# Side-chain replacements in a nanobody against a putative pre-16S rRNA nuclease

Target, a gammaproteobacterial putative pre-16S rRNA nuclease (possibly one domain of it): MSDTYLGFDAGAKRLGIAVGEAITGHARALSVLDCDQGIPDWPALESLIREWRPRALIVGIPRHADGSASHSTRLAERFAGELARRTGCSVHRIDEHLSSHEARSELRGRGHPAKVIDAEAARIILETWLSEQSP

Starting nanobody: QVQLQESGGGLVQPGGSLRLSCAASGSLSDFNLLGWYRQAPGKQREQVATIANGGGTYYADSVKGRFTISRDNAKNTVYLQMNSLKPEDTAVYYCNAVRFRSPRRITESWGQGTQVTVSS

The predicted pose of the binder on its target:
Amino acid sequence: MSDTYLGFDAGAKRLGIAVGEAITGHARALSVLDCDQGIPDWPALESLIREWRPRALIVGIPRHADGSASHSTRLAERFAGELARRTGCSVHRIDEHLSSHEARSELRGRGHPAKVIDAEAARIILETWLSEQSP
Amino acid sequence: QVQLQESGGGLVQPGGSLRLSCAASGSLSDFNLLGWYRQAPGKQREQVATIANGGGTYYADSVKGRFTISRDNAKNTVYLQMNSLKPEDTAVYYCNAVRFRSPRRITESWGQGTQVTVSS
Repeated sequence: MSDTYLGFDAGAKRLGIAVGEAITGHARALSVLDCDQGIPDWPALESLIREWRPRALIVGIPRHADGSASHSTRLAERFAGELARRTGCSVHRIDEHLSSHEARSELRGRGHPAKVIDAEAARIILETWLSEQSP
Repeated sequence: QVQLQESGGGLVQPGGSLRLSCAASGSLSDFNLLGWYRQAPGKQREQVATIANGGGTYYADSVKGRFTISRDNAKNTVYLQMNSLKPEDTAVYYCNAVRFRSPRRITESWGQGTQVTVSS
């Protein structure tokens, strides 16, 4: 029985990926895939998912605090739907505020590597979800 | 607030090696990203090497295969091993640490820098 989970930070240009385990409640950044207008290299992503054999897949959904959608929201929801369709895995969504997306964008504007920031964002998404499963 | 202090810079001949150290005043495990950046006169600061919590690493193309980032959490120290140094590696090298304290708060710390000069 798998205790492994994958988390995703879906963006227009990049897909951040993290891996974690429910028993420890910890996640780590795994990799980043390039995207073309929100579309990742699906064969590469599907191969990675098969390798890790996760129990479930977690997608961060950036929303306004009042729950309203943005362009980023729609992109992440489209990714989550396509992920479920292609893999057949359980896909869970976790809300994230757009302010966290803006904070990551600020780091990129300061010269930090987008790829590393996006992978770390995926780790935070997954760890948050894992912590909510333990109450 | 963590303070970062670089050491190990200096003058070295082309082809030589240096090891930079960055000592932190607090635990490195509290940080999401640790890294080295550099700035040559008249140029923008550029990323050199980054190590994420959980171990992932990223290098600028110009240093791949020559530089290695590592950390020693017991000593609260980040290292940059620089081999096969070239004149174009001449710069002030800065240690950097980033923590995501919450969705809205990012804490970023920089060292004061250490000069590396590669010259015959």

The target site comprised helical residues between Ser99 and Ile124, the intervening Gly111–Pro113 loop, and strand residues Arg28–Ser31 and His97. Numbering is sequential along each chain and follows no antibody scheme. All structures, gains and losses were computed, and none was measured. Each variant was made from and compared with the template, the best design so far. The starting nanobody, which had no reliably modelled position on the target, was the first template.

## 1. Positions 53, 54, 58 and 96

The first variant changed asparagine 53 to tyrosine, glycine 54 to phenylalanine and tyrosine 58 to histidine in CDR2, and asparagine 96 to arginine in CDR3. Predicted binding was reduced. Neither design docked convincingly, so contacts could not explain the difference.

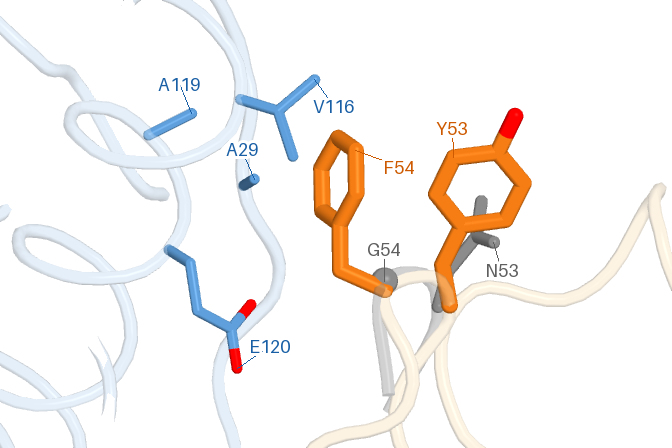
Glycine 54 to phenylalanine and asparagine 53 to tyrosine near target Ala29, Val116 and Glu120, with the old binder overlaid on the new pose (old side chains gray, new orange, target blue). Here and below, any dashes link polar atoms that lie close in one sampled model; the text goes by what most predictions agree on, which may be fewer bonds.

## 2. Positions 53 and 106

Replacing asparagine 53 with serine and isoleucine 106 with proline gave a predicted gain. A defined complex emerged, with Ser53 hydrogen-bonded to target Glu120 and Arg123, and Pro106 resting against target Ala103. Proline may have stiffened CDR3, although the two effects were not separated. This variant became the template.

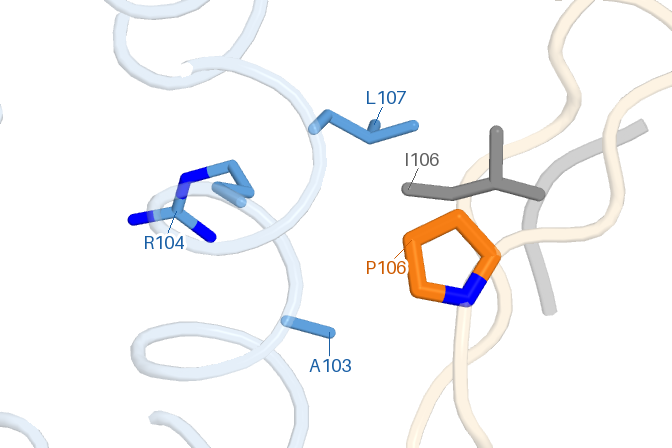
Isoleucine 106 to proline, with target Ala103, Arg104 and Leu107.

## 3. Positions 101, 102, 105 and 108

Arginine 101 to threonine, serine 102 to glutamine, arginine 105 to histidine and glutamate 108 to histidine, all in CDR3, produced a large predicted loss. The placement became uncertain. Arg101 and Ser102 had only grazed the target, but Arg105 and Glu108 had formed salt bridges with target Glu106 and Arg110, respectively. Removing these complementary charges was a plausible cause.

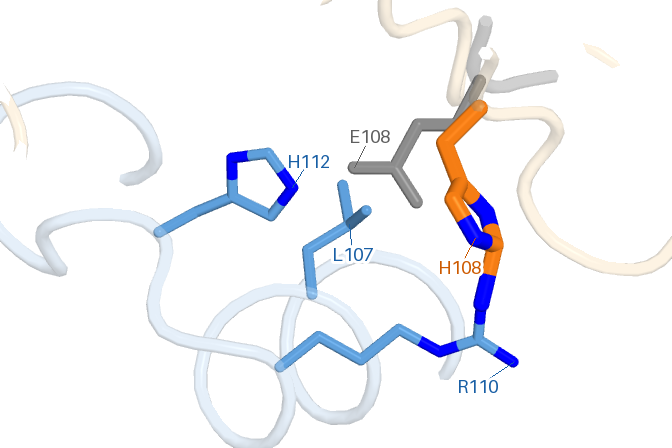
Glutamate 108 to histidine, with target Leu107, Arg110 and His112.

## 4. Positions 54, 98, 100 and 108

With glycine 54 to histidine, valine 98 to serine, phenylalanine 100 to aspartate and glutamate 108 to asparagine, predicted binding was greatly reduced. No dependable pose remained. Phe100 had lain against target Arg104, Leu107, Glu120 and Ile124, and aspartate would put a negative charge among hydrophobic groups and near a glutamate. Glu108 also lost its charge, so the blame could not be apportioned.

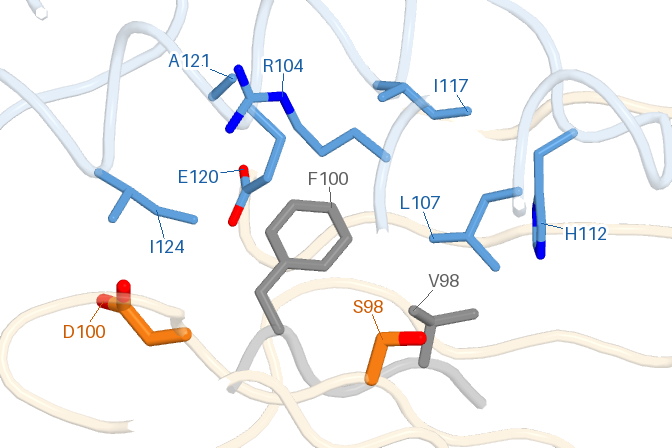
Phenylalanine 100 to aspartate and valine 98 to serine, with target Leu107, Ile117, Glu120 and Ile124.

## 5. Position 108

Glutamate 108 to serine alone brought a predicted loss. The glutamate had paired with target Arg110 and both hydrogen-bonded to and lain against target His112. Serine only brushed target Leu107 and His112, and new contacts from binder Pro106 and Trp110 did not compensate. The position appeared to need glutamate's reach and charge.

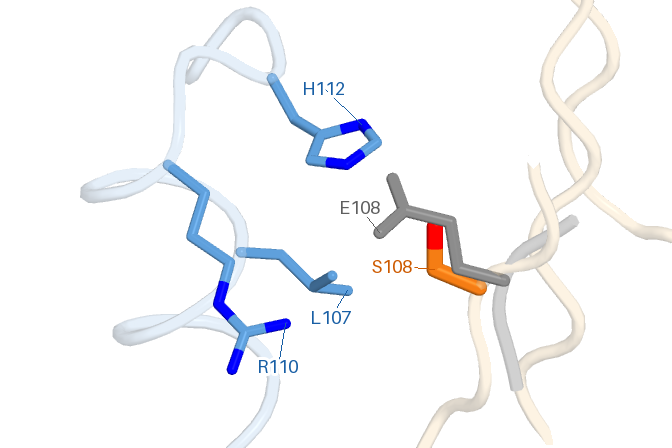
Glutamate 108 to serine, with target Leu107, Arg110 and His112.

## 6. Position 106

Changing proline 106 to tryptophan reduced predicted binding. The compact ring had sat on target Ala103, whereas the variant could not be placed with confidence. Tryptophan may have been too bulky for this helix face, or the loop may have needed proline's constraint.

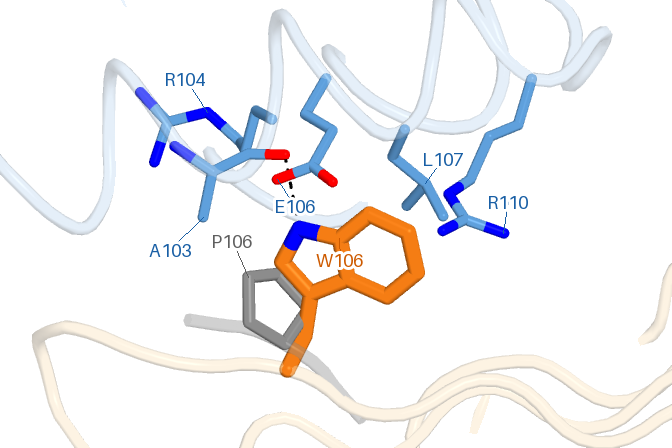
Proline 106 to tryptophan, with target Ala103, Arg104 and Leu107.

## 7. Position 53

Serine 53 to threonine left predicted binding essentially unchanged. Hydrogen bonds to target Glu120 and Arg123 gave way to simple contact with Arg123, and binder Arg105 gained contact with target Ser99. Those bonds therefore seemed replaceable, and the template kept serine.

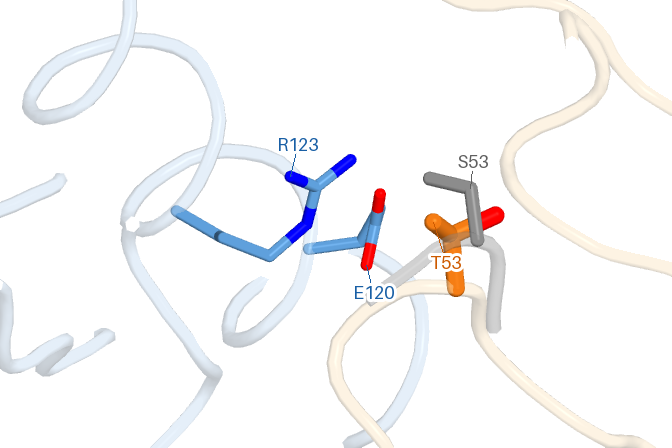
Serine 53 to threonine, with target Glu120 and Arg123.

## 8. Positions 50, 100, 101 and 106

Threonine 50 to alanine, phenylalanine 100 to methionine, arginine 101 to lysine and proline 106 to lysine together caused a large predicted loss. The binder no longer had a well-defined position. Thr50 had contacted target Val116, Phe100 the patch around target Leu107, and Pro106 target Ala103. Loss of the proline fitted variant 6, but no replacement was isolated.

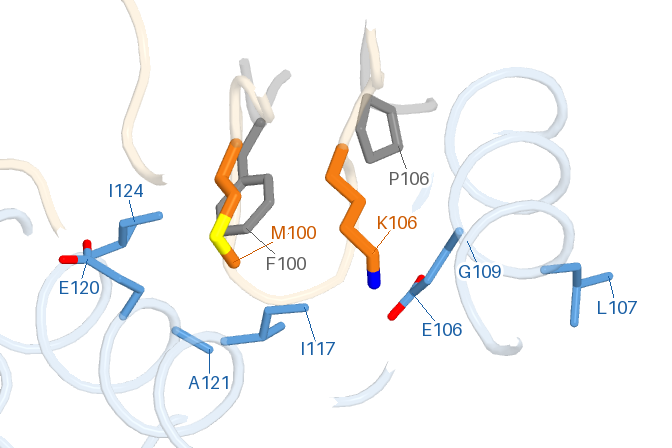
Phenylalanine 100 to methionine and proline 106 to lysine, with target Glu106, Leu107, Ile117 and Ile124.

## 9. Position 103

Predicted binding was about the same after proline 103 was changed to isoleucine. Contact with target His97 loosened, while binder Ser102 gained a backbone-to-backbone hydrogen bond with that residue. The effects may have offset each other, and the template was retained.

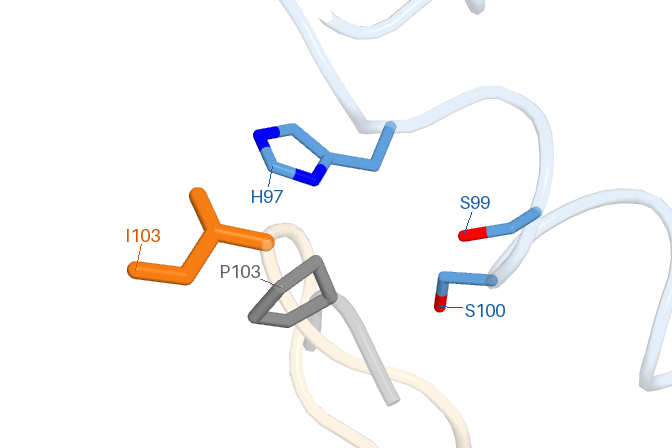
Proline 103 to isoleucine, with target His97, Ser99 and Ser100.

## 10. Position 58

Tyrosine 58 to phenylalanine improved predicted binding. Tyrosine had contacted target Val116, and phenylalanine also reached Ala29 and Ala119. Without the hydroxyl, the ring probably suited these nonpolar residues better. Binder Ser53 exchanged its earlier hydrogen bonds for a backbone one to target Arg123. Phe58 was carried forward.

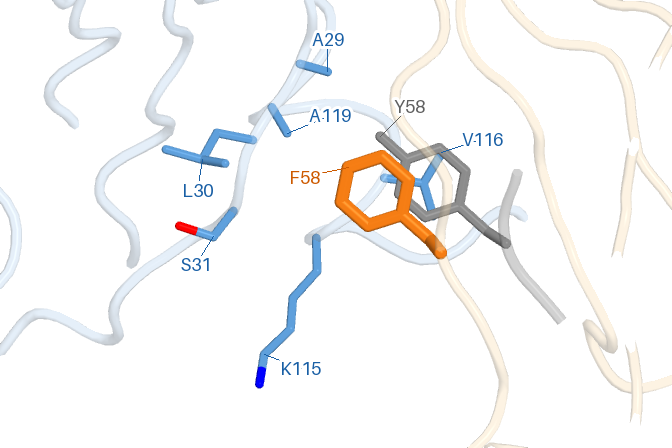
Tyrosine 58 to phenylalanine, with target Ala29, Val116 and Ala119.

## 11. Positions 33, 50, 103 and 107

This variant combined leucine 33 to tyrosine, threonine 50 to leucine, proline 103 to arginine and threonine 107 to isoleucine. The predicted loss was large. The binder shifted, and positions 33 and 50 both left target Val116, with Tyr33 moving to target Leu107 and Ile117, and Leu50 to target His112. Arg103 formed a salt bridge with target Glu132, while Ile107 found no lasting partner. The larger residues at 33 and 50 may have displaced the binder, at a cost the new contacts did not repay.

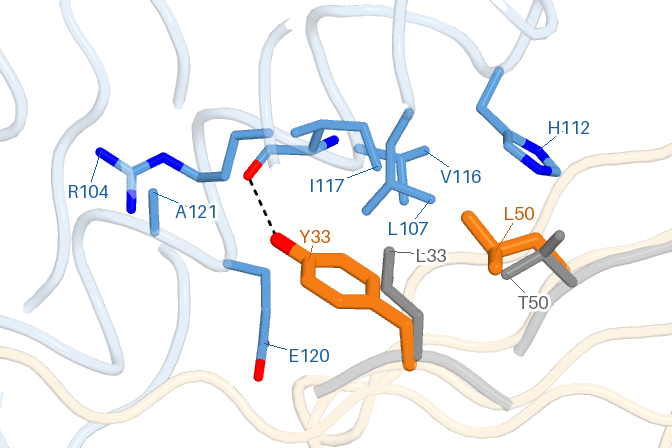
Leucine 33 to tyrosine and threonine 50 to leucine near target His112, Val116 and Ile117, with the old binder overlaid on the new pose.

## 12. Position 56

Glycine 56 to leucine yielded a predicted gain. Glycine had only skimmed the target strand, whereas leucine settled against its Ala29 and Leu30, presumably burying more nonpolar surface. Binder Phe58 gave up target Ala29 and Ala119, and Ser53 recovered its earlier hydrogen bonds. Leu56 entered the template.

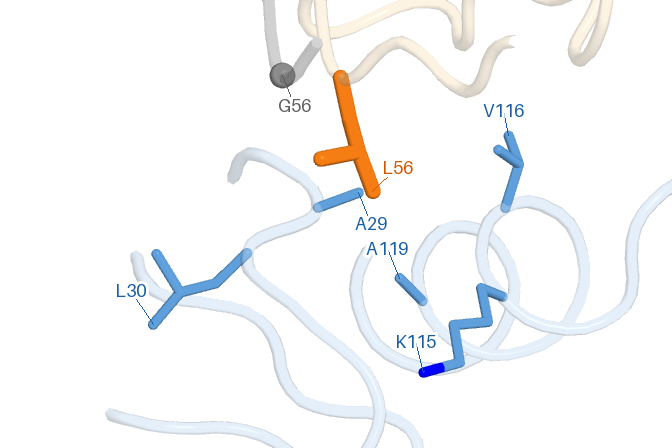
Glycine 56 to leucine, with target Ala29, Leu30 and Val116.

## 13. Position 54

Glycine 54 to lysine made no appreciable difference to predicted binding. Lysine lay along target Arg28 and Arg123, where glycine had made little contact. Their like charges, and lost contacts from binder Leu56 and Phe100, may have cancelled any benefit. Glycine was kept.

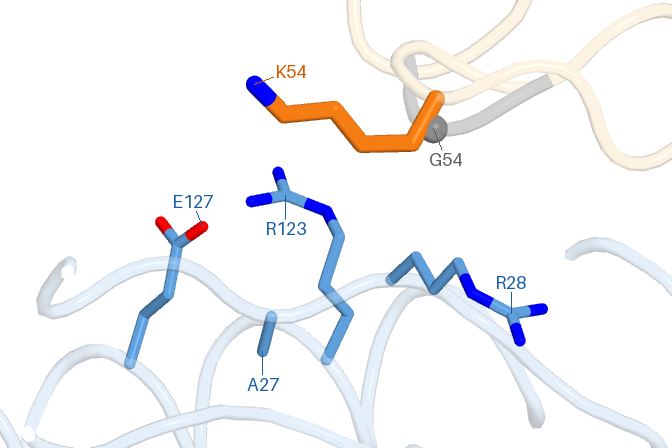
Glycine 54 to lysine, with target Arg28, Arg123 and Glu127.

## 14. Positions 53, 54, 56 and 58

Serine 53 to alanine, glycine 54 to arginine, leucine 56 to isoleucine and phenylalanine 58 to leucine left predicted binding unchanged overall. Ala53 lacked serine's hydrogen bonds. Arg54 formed a salt bridge with target Glu127 and bonded to the strand backbone, but approached the like-charged target Arg123. Ile56 and Leu58 maintained nonpolar contact around target Ala29 and Val116, which may explain the tolerance. None was adopted.

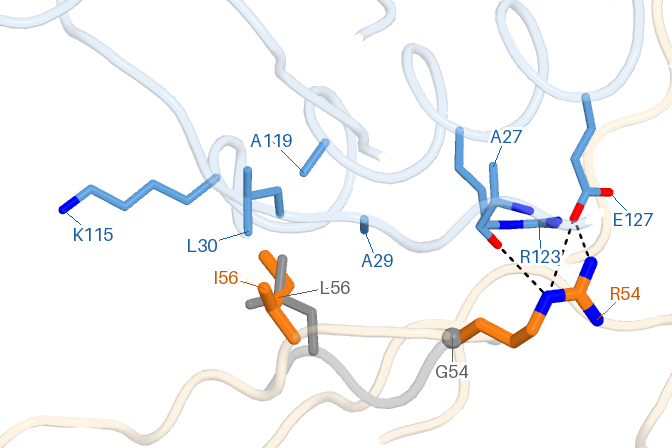
Leucine 56 to isoleucine and glycine 54 to arginine, with target Ala29, Leu30, Arg123 and Glu127.

## 15. Positions 33, 52, 100 and 102

Leucine 33 to methionine in CDR1, alanine 52 to leucine, phenylalanine 100 to methionine and serine 102 to glycine improved predicted binding. Met100 kept phenylalanine's partners and added target Ile117 and Ala121, suggesting that a flexible chain fitted this surface well. Met33 retained target Val116 but left Glu120, against which Leu52 now rested. Gly102 hydrogen-bonded to target Ser100 through its backbone, while binder Ser53 lost its hydrogen bonds.

All four replacements were carried forward, although none could be credited alone. Met100 had also appeared in variant 8, so that loss probably reflected its companions.

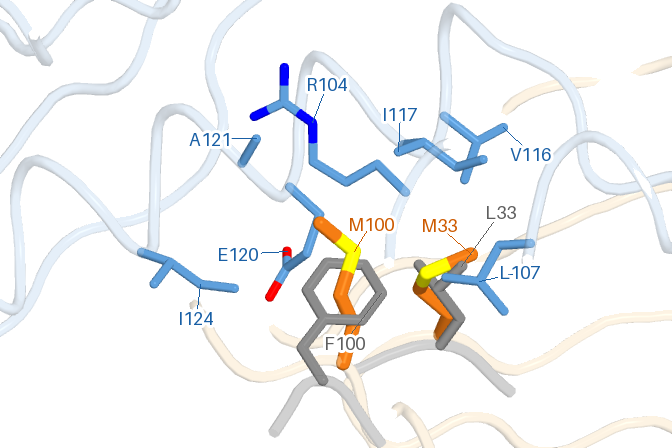
Phenylalanine 100 to methionine and leucine 33 to methionine, with target Leu107, Val116, Ile117 and Ala121.

## 16. Position 56

Leucine 56 to aspartate resulted in a large predicted loss. Aspartate lost target Leu30 and scarcely reached Ala29, and binder Phe58 and Met100 also shed contacts. A short, charged side chain was probably ill suited to this nonpolar patch.

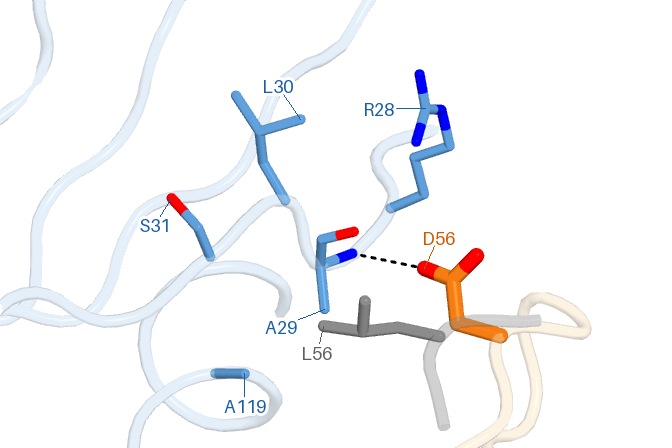
Leucine 56 to aspartate, with target Ala29, Leu30 and Ala119.

## Final design and preferences of the target

Variant 15 was the best overall, with a confidently modelled interface and a large predicted gain over the start. It carried Met33, Leu52, Ser53, Leu56, Phe58, Met100, Gly102 and Pro106.

Final nanobody: QVQLQESGGGLVQPGGSLRLSCAASGSLSDFNMLGWYRQAPGKQREQVATILSGGLTFYADSVKGRFTISRDNAKNTVYLQMNSLKPEDTAVYYCNAVRMRGPRRPTESWGQGTQVTVSS

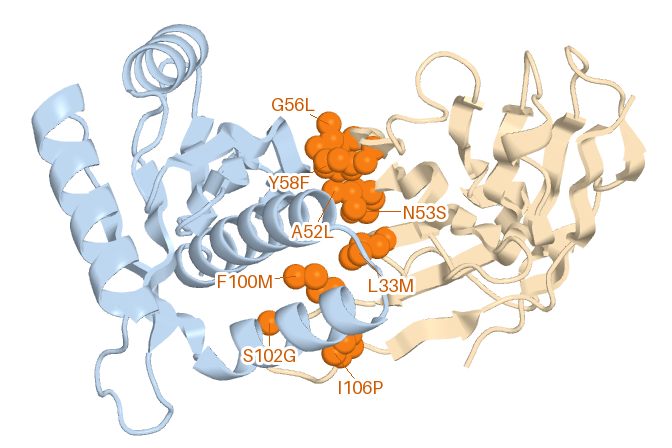
The final complex, with the target pale blue, the binder pale orange and side chains differing from the start as orange spheres.

The predictions favored hydrophobic side chains at binder position 56, against target Ala29 and Leu30, at 58, against target Val116 and Ala119, and at 100, against target Leu107, Ile117 and Ile124. They also favored compact Pro106 on target Ala103, and Glu108 paired with target Arg110 and His112. Binder Arg105 supplied another salt bridge, to target Glu106, but was never tested alone. Binder Asn32 and framework Tyr37 added hydrogen bonds to target Glu120 and His112, respectively. Binder positions 53, 54 and 103 tolerated some substitution.

The clearest changes to avoid were aspartate at 56, tryptophan at 106 and loss of the glutamate at 108. Aspartate at 100 and bulkier residues at 33 and 50 were also suspect, although their predicted losses arose only in combinations.